The target is a phage protein.

Target sequence: MITDKLLMLSEKQAVTASAASTDVIDLGPIDGTVRDIGVGEPLEWFVSADTTATAAGAATVNVNLQTSADNSTWVTLASSGDLALSALTAGKRIVSQKVPQGVLRYLRLNYTVGTGPLTAGAFTSGINLDVDGNNKYYGIRSKITG

Starting minibinder sequence: SWRDYILRNFGPLYRFIVRLLRRNGFSRDEARRIAFRILYRYMYRYKSPKRFDRLRLRVLRSPTMSKKFIRYVREEQ

Predicted complex (target, then binder):
Amino acid sequence: MITDKLLMLSEKQAVTASAASTDVIDLGPIDGTVRDIGVGEPLEWFVSADTTATAAGAATVNVNLQTSADNSTWVTLASSGDLALSALTAGKRIVSQKVPQGVLRYLRLNYTVGTGPLTAGAFTSGINLDVDGNNKYYGIRSKITG
Amino acid sequence: SWRDYILRNFGPLYRFIVRLLRRNGFSRDEARRIAFRILYRYMYRYKSPKRFDRLRLRVLRSPTMSKKFIRYVREEQ
Repeated sequence: MITDKLLMLSEKQAVTASAASTDVIDLGPIDGTVRDIGVGEPLEWFVSADTTATAAGAATVNVNLQTSADNSTWVTLASSGDLALSALTAGKRIVSQKVPQGVLRYLRLNYTVGTGPLTAGAFTSGINLDVDGNNKYYGIRSKITG
Repeated sequence: SWRDYILRNFGPLYRFIVRLLRRNGFSRDEARRIAFRILYRYMYRYKSPKRFDRLRLRVLRSPTMSKKFIRYVREEQ
């Protein structure tokens, strides 16, 4: 779905060394105030492994949700911590966390590879609105199919 | 009809998407068909259109993201 695709940060993004997500979400110009998109509309960020991560030795991936006012200087809002290769198996949802307060104009992820590089690994990630139940899909489908 | 349901429940989002597509070279009929298709798929996934609408509208109003949206629409055509 196209509107959900706008909230994606990585789509089967191959990662061998530390790198930012392929995409950035731009929430548009801020009219002189800090915007908090988490208030009243709780958001979740997620990361899934599409290709199992491998390396010649031990390696870790730390996935960081980052925000920026200018698309140049980034601050970390949340982090997975160092994830070992055993946690990065294809088909696993490796992060699912609430987006904290402090979101600025831009959002991205950063994949920090420790002890790497990886010889394989690919990830899909983005933003989702189904964190606290008032965004869950339950009733609209039955009306549409009638 | 499901189109009537969309117009009643997603009217502002529908009209915004149609306007955005029209400004980017889509005919009225094309813009309407694309907007209905997007919102039809959306209705199966989400319970509360108003809460979804705020984030999606915020993103679609962004200059960078509206250009990306148009690119994705063209890739699907």

All structures here are computed rather than measured, as is every judgment of whether a swap strengthens, weakens or maintains binding.

## Variant 1: position 60

The first variant has glutamine in place of Leu60, which lies in the binder's third helix and packs against target Leu6. It is predicted to bind far more loosely than the parent sequence (the best design so far, here the starting one). No reliable bound arrangement emerges, probably because a polar amide is a poor partner for leucine's hydrocarbon side chain.

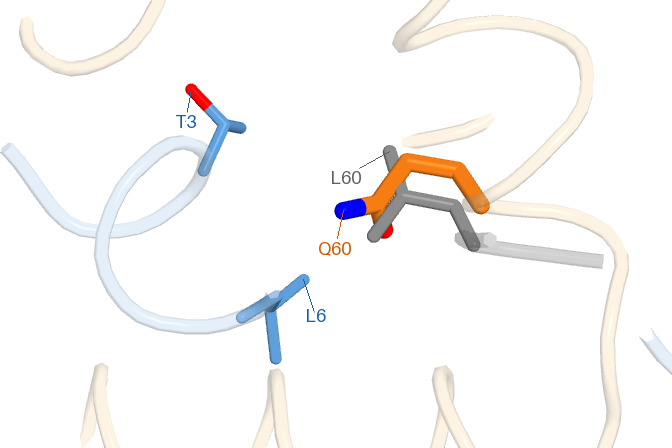
Glutamine in place of Leu60, laid onto the parent's pose near target Thr3 and Leu6, with the old side chain gray, the new one orange and target residues blue. Dashes in these pictures mark polar contacts in a single prediction; the text goes by what most predictions agree on, which may be fewer bonds.

## Variant 2: position 68

Tyrosine goes in place of Lys68, a fourth-helix residue that rests on target Leu6 and forms a salt bridge with target Asp23. In the prediction, this variant badly underperforms the parent sequence. Its placement on the target is uncertain. Losing the positive charge may be responsible, as may replacing a flexible chain with a rigid ring.

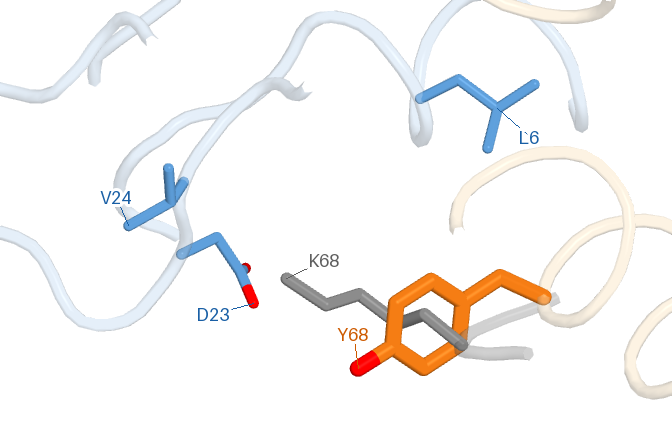
Tyrosine in place of Lys68, with target Leu6, Asp23 and Val24.

## Variant 3: position 72

This variant has tryptophan in place of Tyr72, whose ring extends from the fourth helix onto target Ile2, Lys5 and Leu6. It is expected to engage the target much less strongly than the parent sequence. The model finds no convincing way to dock it, suggesting that the larger double ring does not fit.

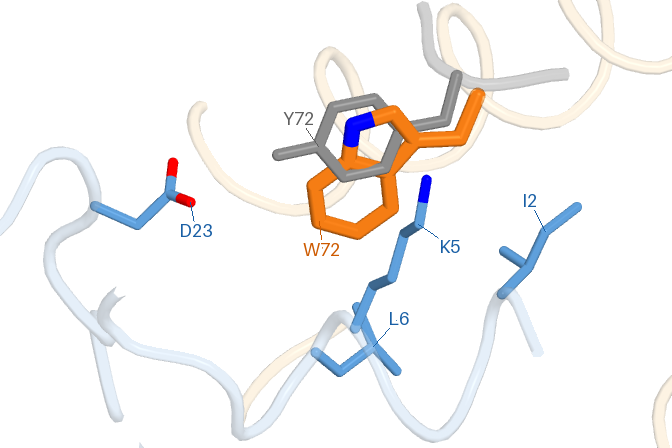
Tryptophan in place of Tyr72, with target Ile2, Lys5, Leu6 and Asp23.

## Variant 4: positions 41, 42 and 62

Here glycine stands in place of Arg41, glutamate in place of Tyr42, and glycine in place of Ser62. In the second helix, Arg41 packs against target Met1 and Tyr42 grazes it, while Ser62, in a loop, hydrogen-bonds to target Asp26. The variant is predicted to bind far more loosely than the parent sequence.

The binder shifts, and neither glycine keeps much contact. Glu42 hydrogen-bonds to target Thr3 and the nearby backbone, but brings its negative charge close to target Asp4. Repulsion, lost contacts and glycine's flexibility could all contribute, and their effects cannot be separated.

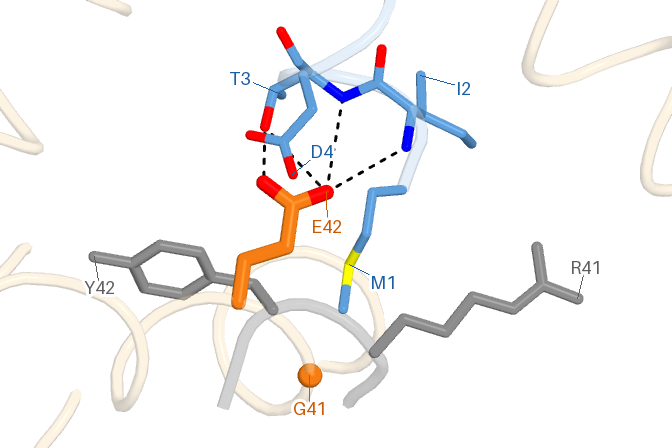
Glutamate in place of Tyr42 and glycine in place of Arg41, with target Met1, Ile2, Thr3 and Asp4.

## Variant 5: position 54

Lysine goes in place of Arg54, a third-helix residue with no lasting hold on the target. The variant's predicted binding roughly matches that of the parent sequence, which is retained. Lys54 also makes no consistent contact, and although binder Tyr46 leaves target Met1, exchanging one positive side chain for another appears to matter little here.

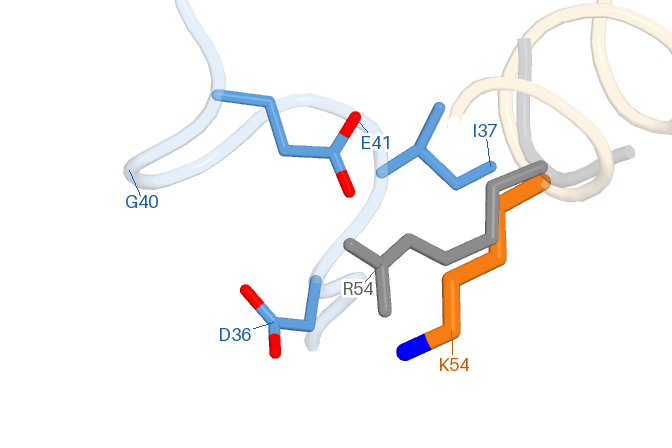
Lysine in place of Arg54, with target Asp36, Ile37 and Glu41.

## Variant 6: position 44

This variant has arginine in place of Tyr44, which packs against target Arg141 from the second helix. It is computed to engage the target about as strongly as the parent sequence, and the swap is not kept. Arg44 only brushes target Tyr138, so the original contact with the target's C-terminal stretch seems dispensable.

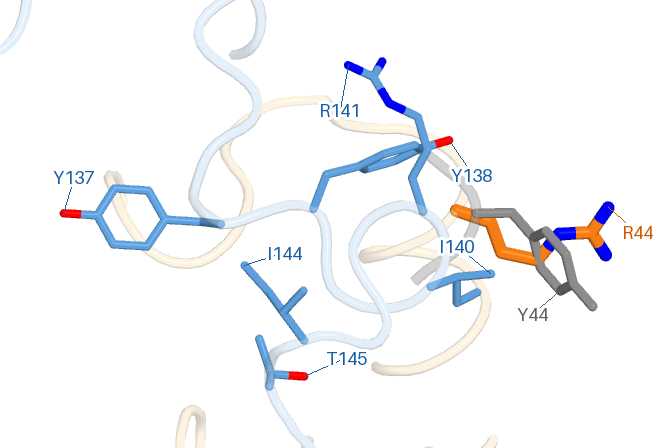
Arginine in place of Tyr44, with target Tyr138, Ile140 and Arg141.

## Variant 7: position 65

Arginine goes in place of Met65, which reaches from the fourth helix to target Leu6, Ile25 and Asp26. The variant is predicted to bind much more loosely than the parent sequence. No dependable complex is found. Despite the nearby aspartate, this site is largely hydrophobic, and burying a long, charged side chain there is probably costly.

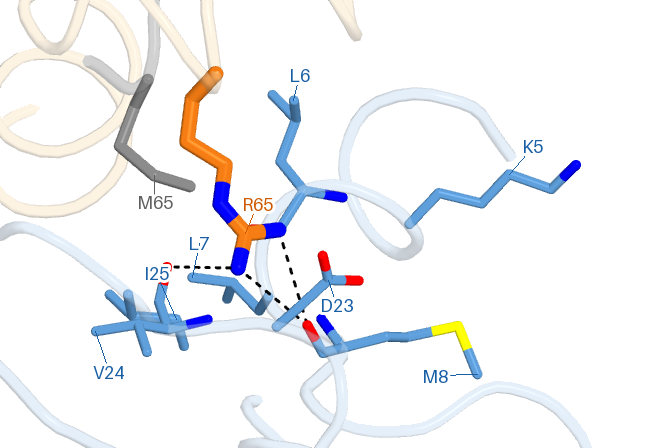
Arginine in place of Met65, with target Leu6, Asp23, Val24 and Ile25.

## Variant 8: position 72

Phenylalanine in place of Tyr72 removes the hydroxyl from the ring that covers target Ile2, Lys5 and Leu6. In the prediction, the variant roughly matches the parent sequence, which stays unchanged. Phe72 covers the same residues, although binder Arg56 loses its contacts with target Thr3 and Asp4. Taken with the tryptophan result, this suggests that ring size matters more than the hydroxyl.

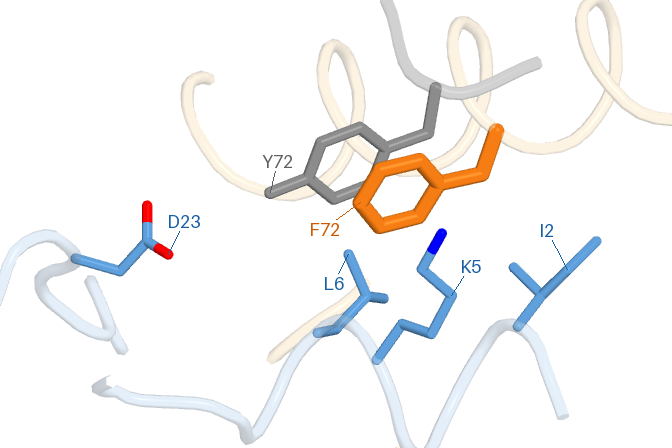
Phenylalanine in place of Tyr72, with target Ile2, Lys5 and Leu6.

## Variant 9: position 65

This variant has phenylalanine in place of Met65, the residue lying against target Leu6, Ile25 and Asp26. It is expected to engage the target far less strongly than the parent sequence. As with arginine, no trustworthy pose results. Hydrophobicity alone is apparently insufficient: the site seems to need a slender, flexible, uncharged side chain.

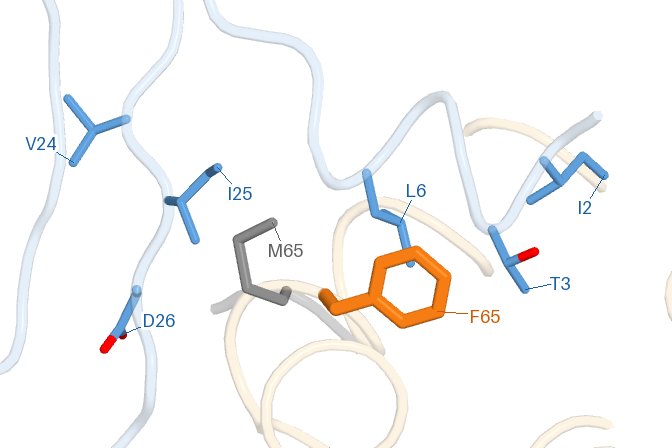
Phenylalanine in place of Met65, laid onto the parent's pose near target Leu6, Ile25 and Asp26.

## Variant 10: position 47

Arginine goes in place of Lys47, which sits in the loop after the second helix and touches target Lys136, Tyr137 and Tyr138. The variant is predicted to bind more tightly than the parent sequence, and it becomes the new parent.

Arg47 packs against target Tyr137 and Ile140, perhaps helped by its broad, flat guanidinium group. However, binder Met43, Tyr44 and Tyr46 each give up some packing, so the contacts do not clearly explain the gain.

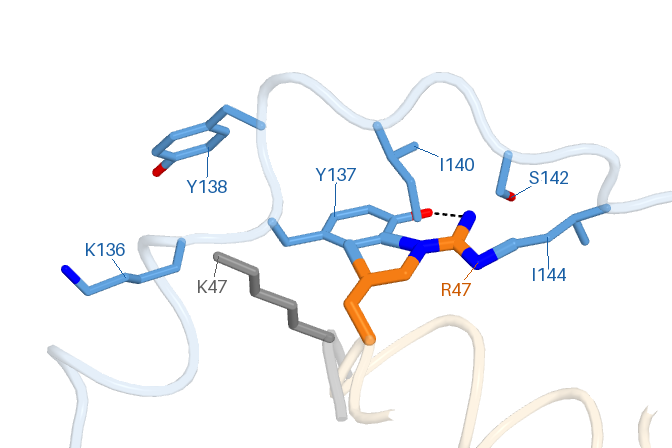
Arginine in place of Lys47, with target Lys136, Tyr137, Tyr138 and Ile140.

## Variant 11: position 59

Methionine goes in place of Val59, a third-helix residue in contact with target Leu6. In the prediction, the variant underperforms the parent sequence. Met59 reaches target Leu7 and Leu27 instead of Leu6, and the binder shifts, with its Arg45, Leu55 and Arg58 losing earlier packing. With these neighbors, the longer side chain may fit only by displacing the binder.

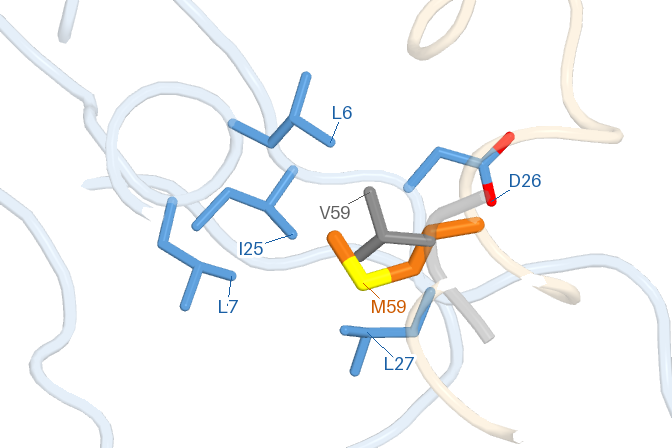
Methionine in place of Val59, with target Leu6, Leu7 and Leu27.

## Variant 12: positions 52, 56 and 59

This variant has tyrosine in place of Phe52, tyrosine in place of Arg56, and methionine in place of Val59, all in the third helix. In the parent sequence, Phe52 touches target Thr3, Arg56 pairs with target Asp4 and rests on Leu7, and Val59 meets target Leu6. The variant is computed to engage the target more strongly than its parent, and all three swaps are carried forward.

The binder shifts. Tyr52 packs against target Leu129 and hydrogen-bonds to its backbone. Tyr56 bonds to the backbone of target Thr3 and packs against Thr3, Leu6 and Leu129, while Met59 spans target Leu6, Leu7 and Leu27. This combination of nonpolar packing and backbone bonds apparently outweighs the lost salt bridge and weakened bonding to target Asp26. Since methionine alone was unfavorable, one or both tyrosines presumably supply the gain or help it fit.

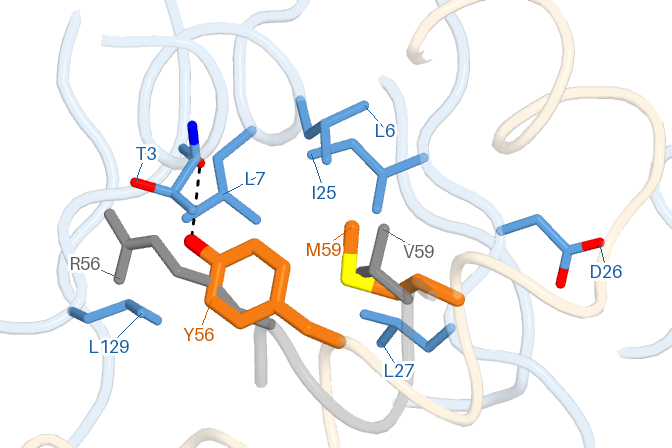
Tyrosine in place of Arg56 and methionine in place of Val59, with target Thr3, Leu6, Leu7, Leu27 and Leu129.

## Variant 13: position 41

Tyrosine goes in place of Arg41, which packs against target Met1. The variant is predicted to bind much like the parent sequence and is not adopted. Tyr41 keeps that packing and hydrogen-bonds to target Asp4, and binder Tyr52 gains a bond to target Asp130, but binder Arg45 leaves Met1. Added hydrogen bonds may bring little when they merely replace bonds to water.

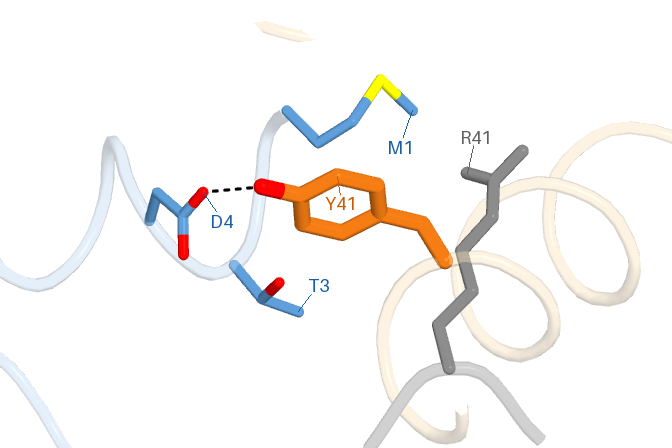
Tyrosine in place of Arg41, with target Met1, Thr3 and Asp4.

## Variant 14: position 69

This variant has leucine in place of Phe69, which lies against target Ile2 and Leu6 from the fourth helix. Its predicted binding roughly matches that of the parent sequence, so phenylalanine stays. Leu69 reaches only Ile2. Binder Lys68 gives up its salt bridge with target Asp23 and settles onto target Leu6, possibly compensating for the smaller side chain.

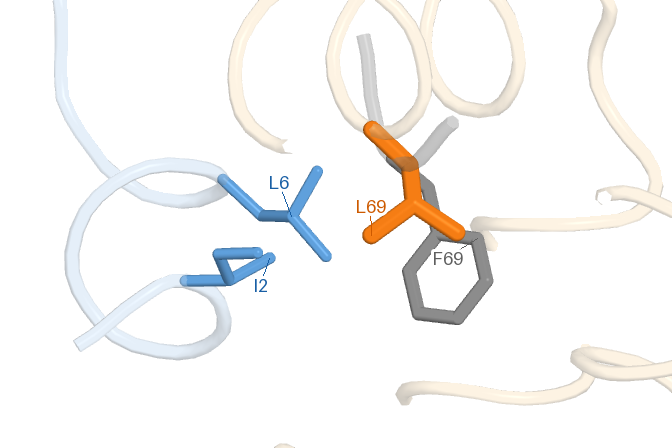
Leucine in place of Phe69, with target Ile2 and Leu6.

## Variant 15: position 1

Alanine goes in place of Ser1, at the binder's N-terminus, which has no regular contact with the target. The variant is expected to engage the target about as strongly as the parent sequence and is set aside. Ala1 likewise stays free, and a new contact between binder Tyr44 and target Ile140 makes no evident difference.

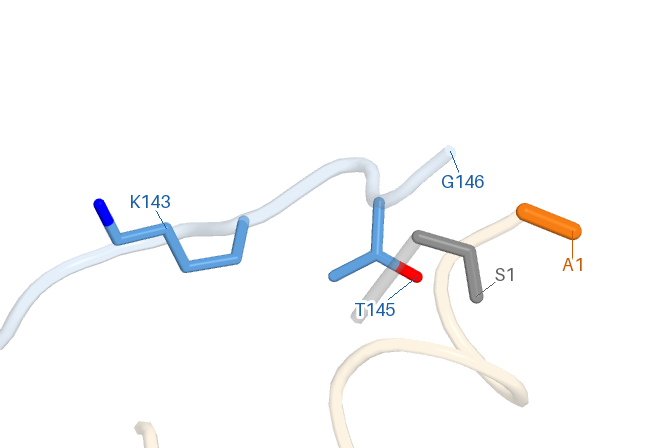
Alanine in place of Ser1, with target Lys143, Thr145 and Gly146.

## Variant 16: position 64

Methionine goes in place of Thr64, in the fourth helix. This threonine originally hydrogen-bonded to target Asp26 but has no stable contact in the current parent sequence. The variant is predicted to bind more tightly and becomes the new parent. Met64 packs against target Val24, Asp26 and Tyr106, so its longer nonpolar chain probably helps by covering surface that threonine left unused.

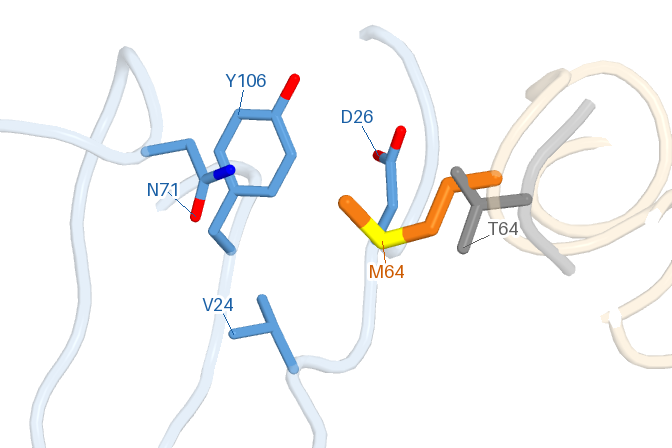
Methionine in place of Thr64, with target Val24, Asp26, Asn71 and Tyr106.

## Variant 17: position 76

This variant has aspartate in place of Glu76, which touches target Ile2 from the end of the fourth helix. In the prediction it roughly matches the parent sequence, which is retained. The shorter Asp76 no longer holds onto Ile2, while binder Leu55 picks up target Ile37. The glutamate's peripheral contact seems to contribute little.

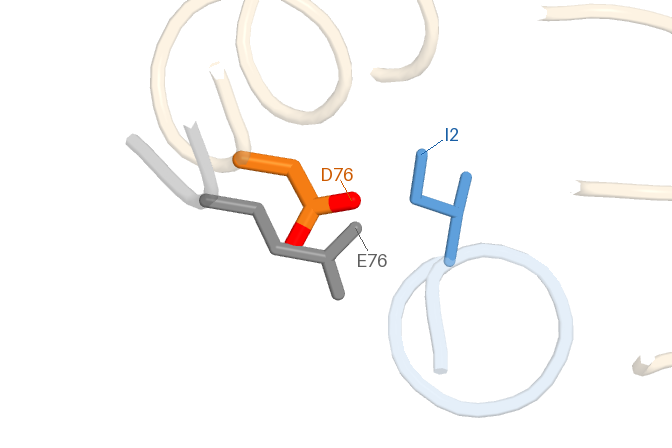
Aspartate in place of Glu76, with target Ile2.

## Variant 18: position 64

Glutamine goes in place of Met64, which covers target Val24, Asp26 and Tyr106. The variant is computed to engage the target less strongly than the parent sequence, so methionine stays. Gln64 only skims Asp26 and Tyr106, and binder Arg58 loses its hydrogen bond to the backbone of target Leu27. Since glutamine is about as long as methionine, this site seems to need nonpolar character as well as reach.

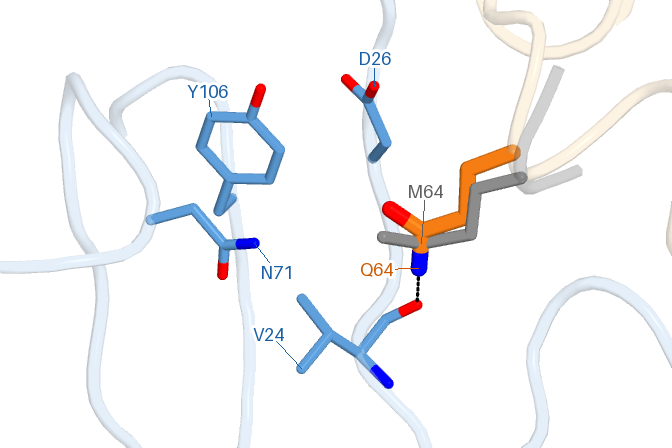
Glutamine in place of Met64, with target Val24, Asp26, Asn71 and Tyr106.

## The resulting design

The best design overall is variant 16, which carries Arg47, Tyr52, Tyr56, Met59 and Met64. It is predicted to bind far better than the starting minibinder, and its interface is modelled with confidence.

Final sequence: SWRDYILRNFGPLYRFIVRLLRRNGFSRDEARRIAFRILYRYMYRYRSPKRYDRLYLRMLRSPMMSKKFIRYVREEQ

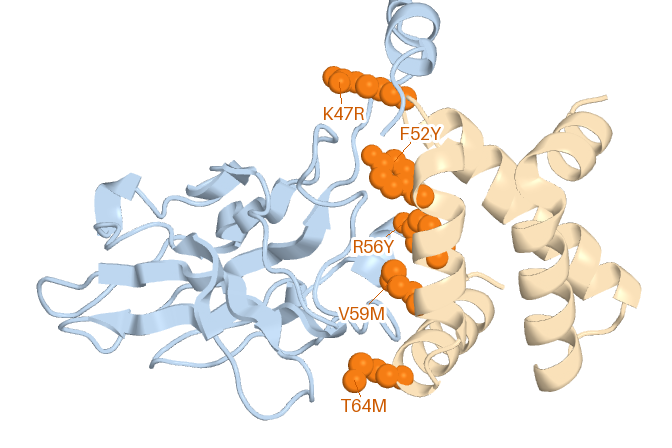
The whole final complex, with the target pale blue, the binder pale orange and the side chains that differ from the start as orange spheres.

## What this target wants from a binder

The predictions favor close nonpolar packing on the target's N-terminal helix, especially Ile2 and Leu6, extending to Ile25 and Leu27. On the binder, they favor leucine at 60, methionine at 65 and a single aromatic ring at 72, while 69 accepts phenylalanine or leucine. Methionine at 64 extends the packing to target Val24 and Tyr106. Tyrosines at 52 and 56 with methionine at 59 are favored as a set, covering the target's leucines and bonding to its backbone.

Around this core, the modelled binder meets the target's aspartates with positive or polar side chains: Lys68 with Asp23, Arg45 and Tyr46 with Asp4, and Ser62 with Asp26. Arginine is preferred to lysine at binder position 47, where it finally rests against target Asp130. Binder positions 1, 41, 44, 54 and 76 each tolerate a swap without benefit.

The predictions disfavor glutamine at binder positions 60 and 64, arginine or phenylalanine at 65, tyrosine at 68, tryptophan at 72, and methionine at 59 on its own. They also disfavor combining glycines at 41 and 62 with a glutamate at 42, close to target Asp4.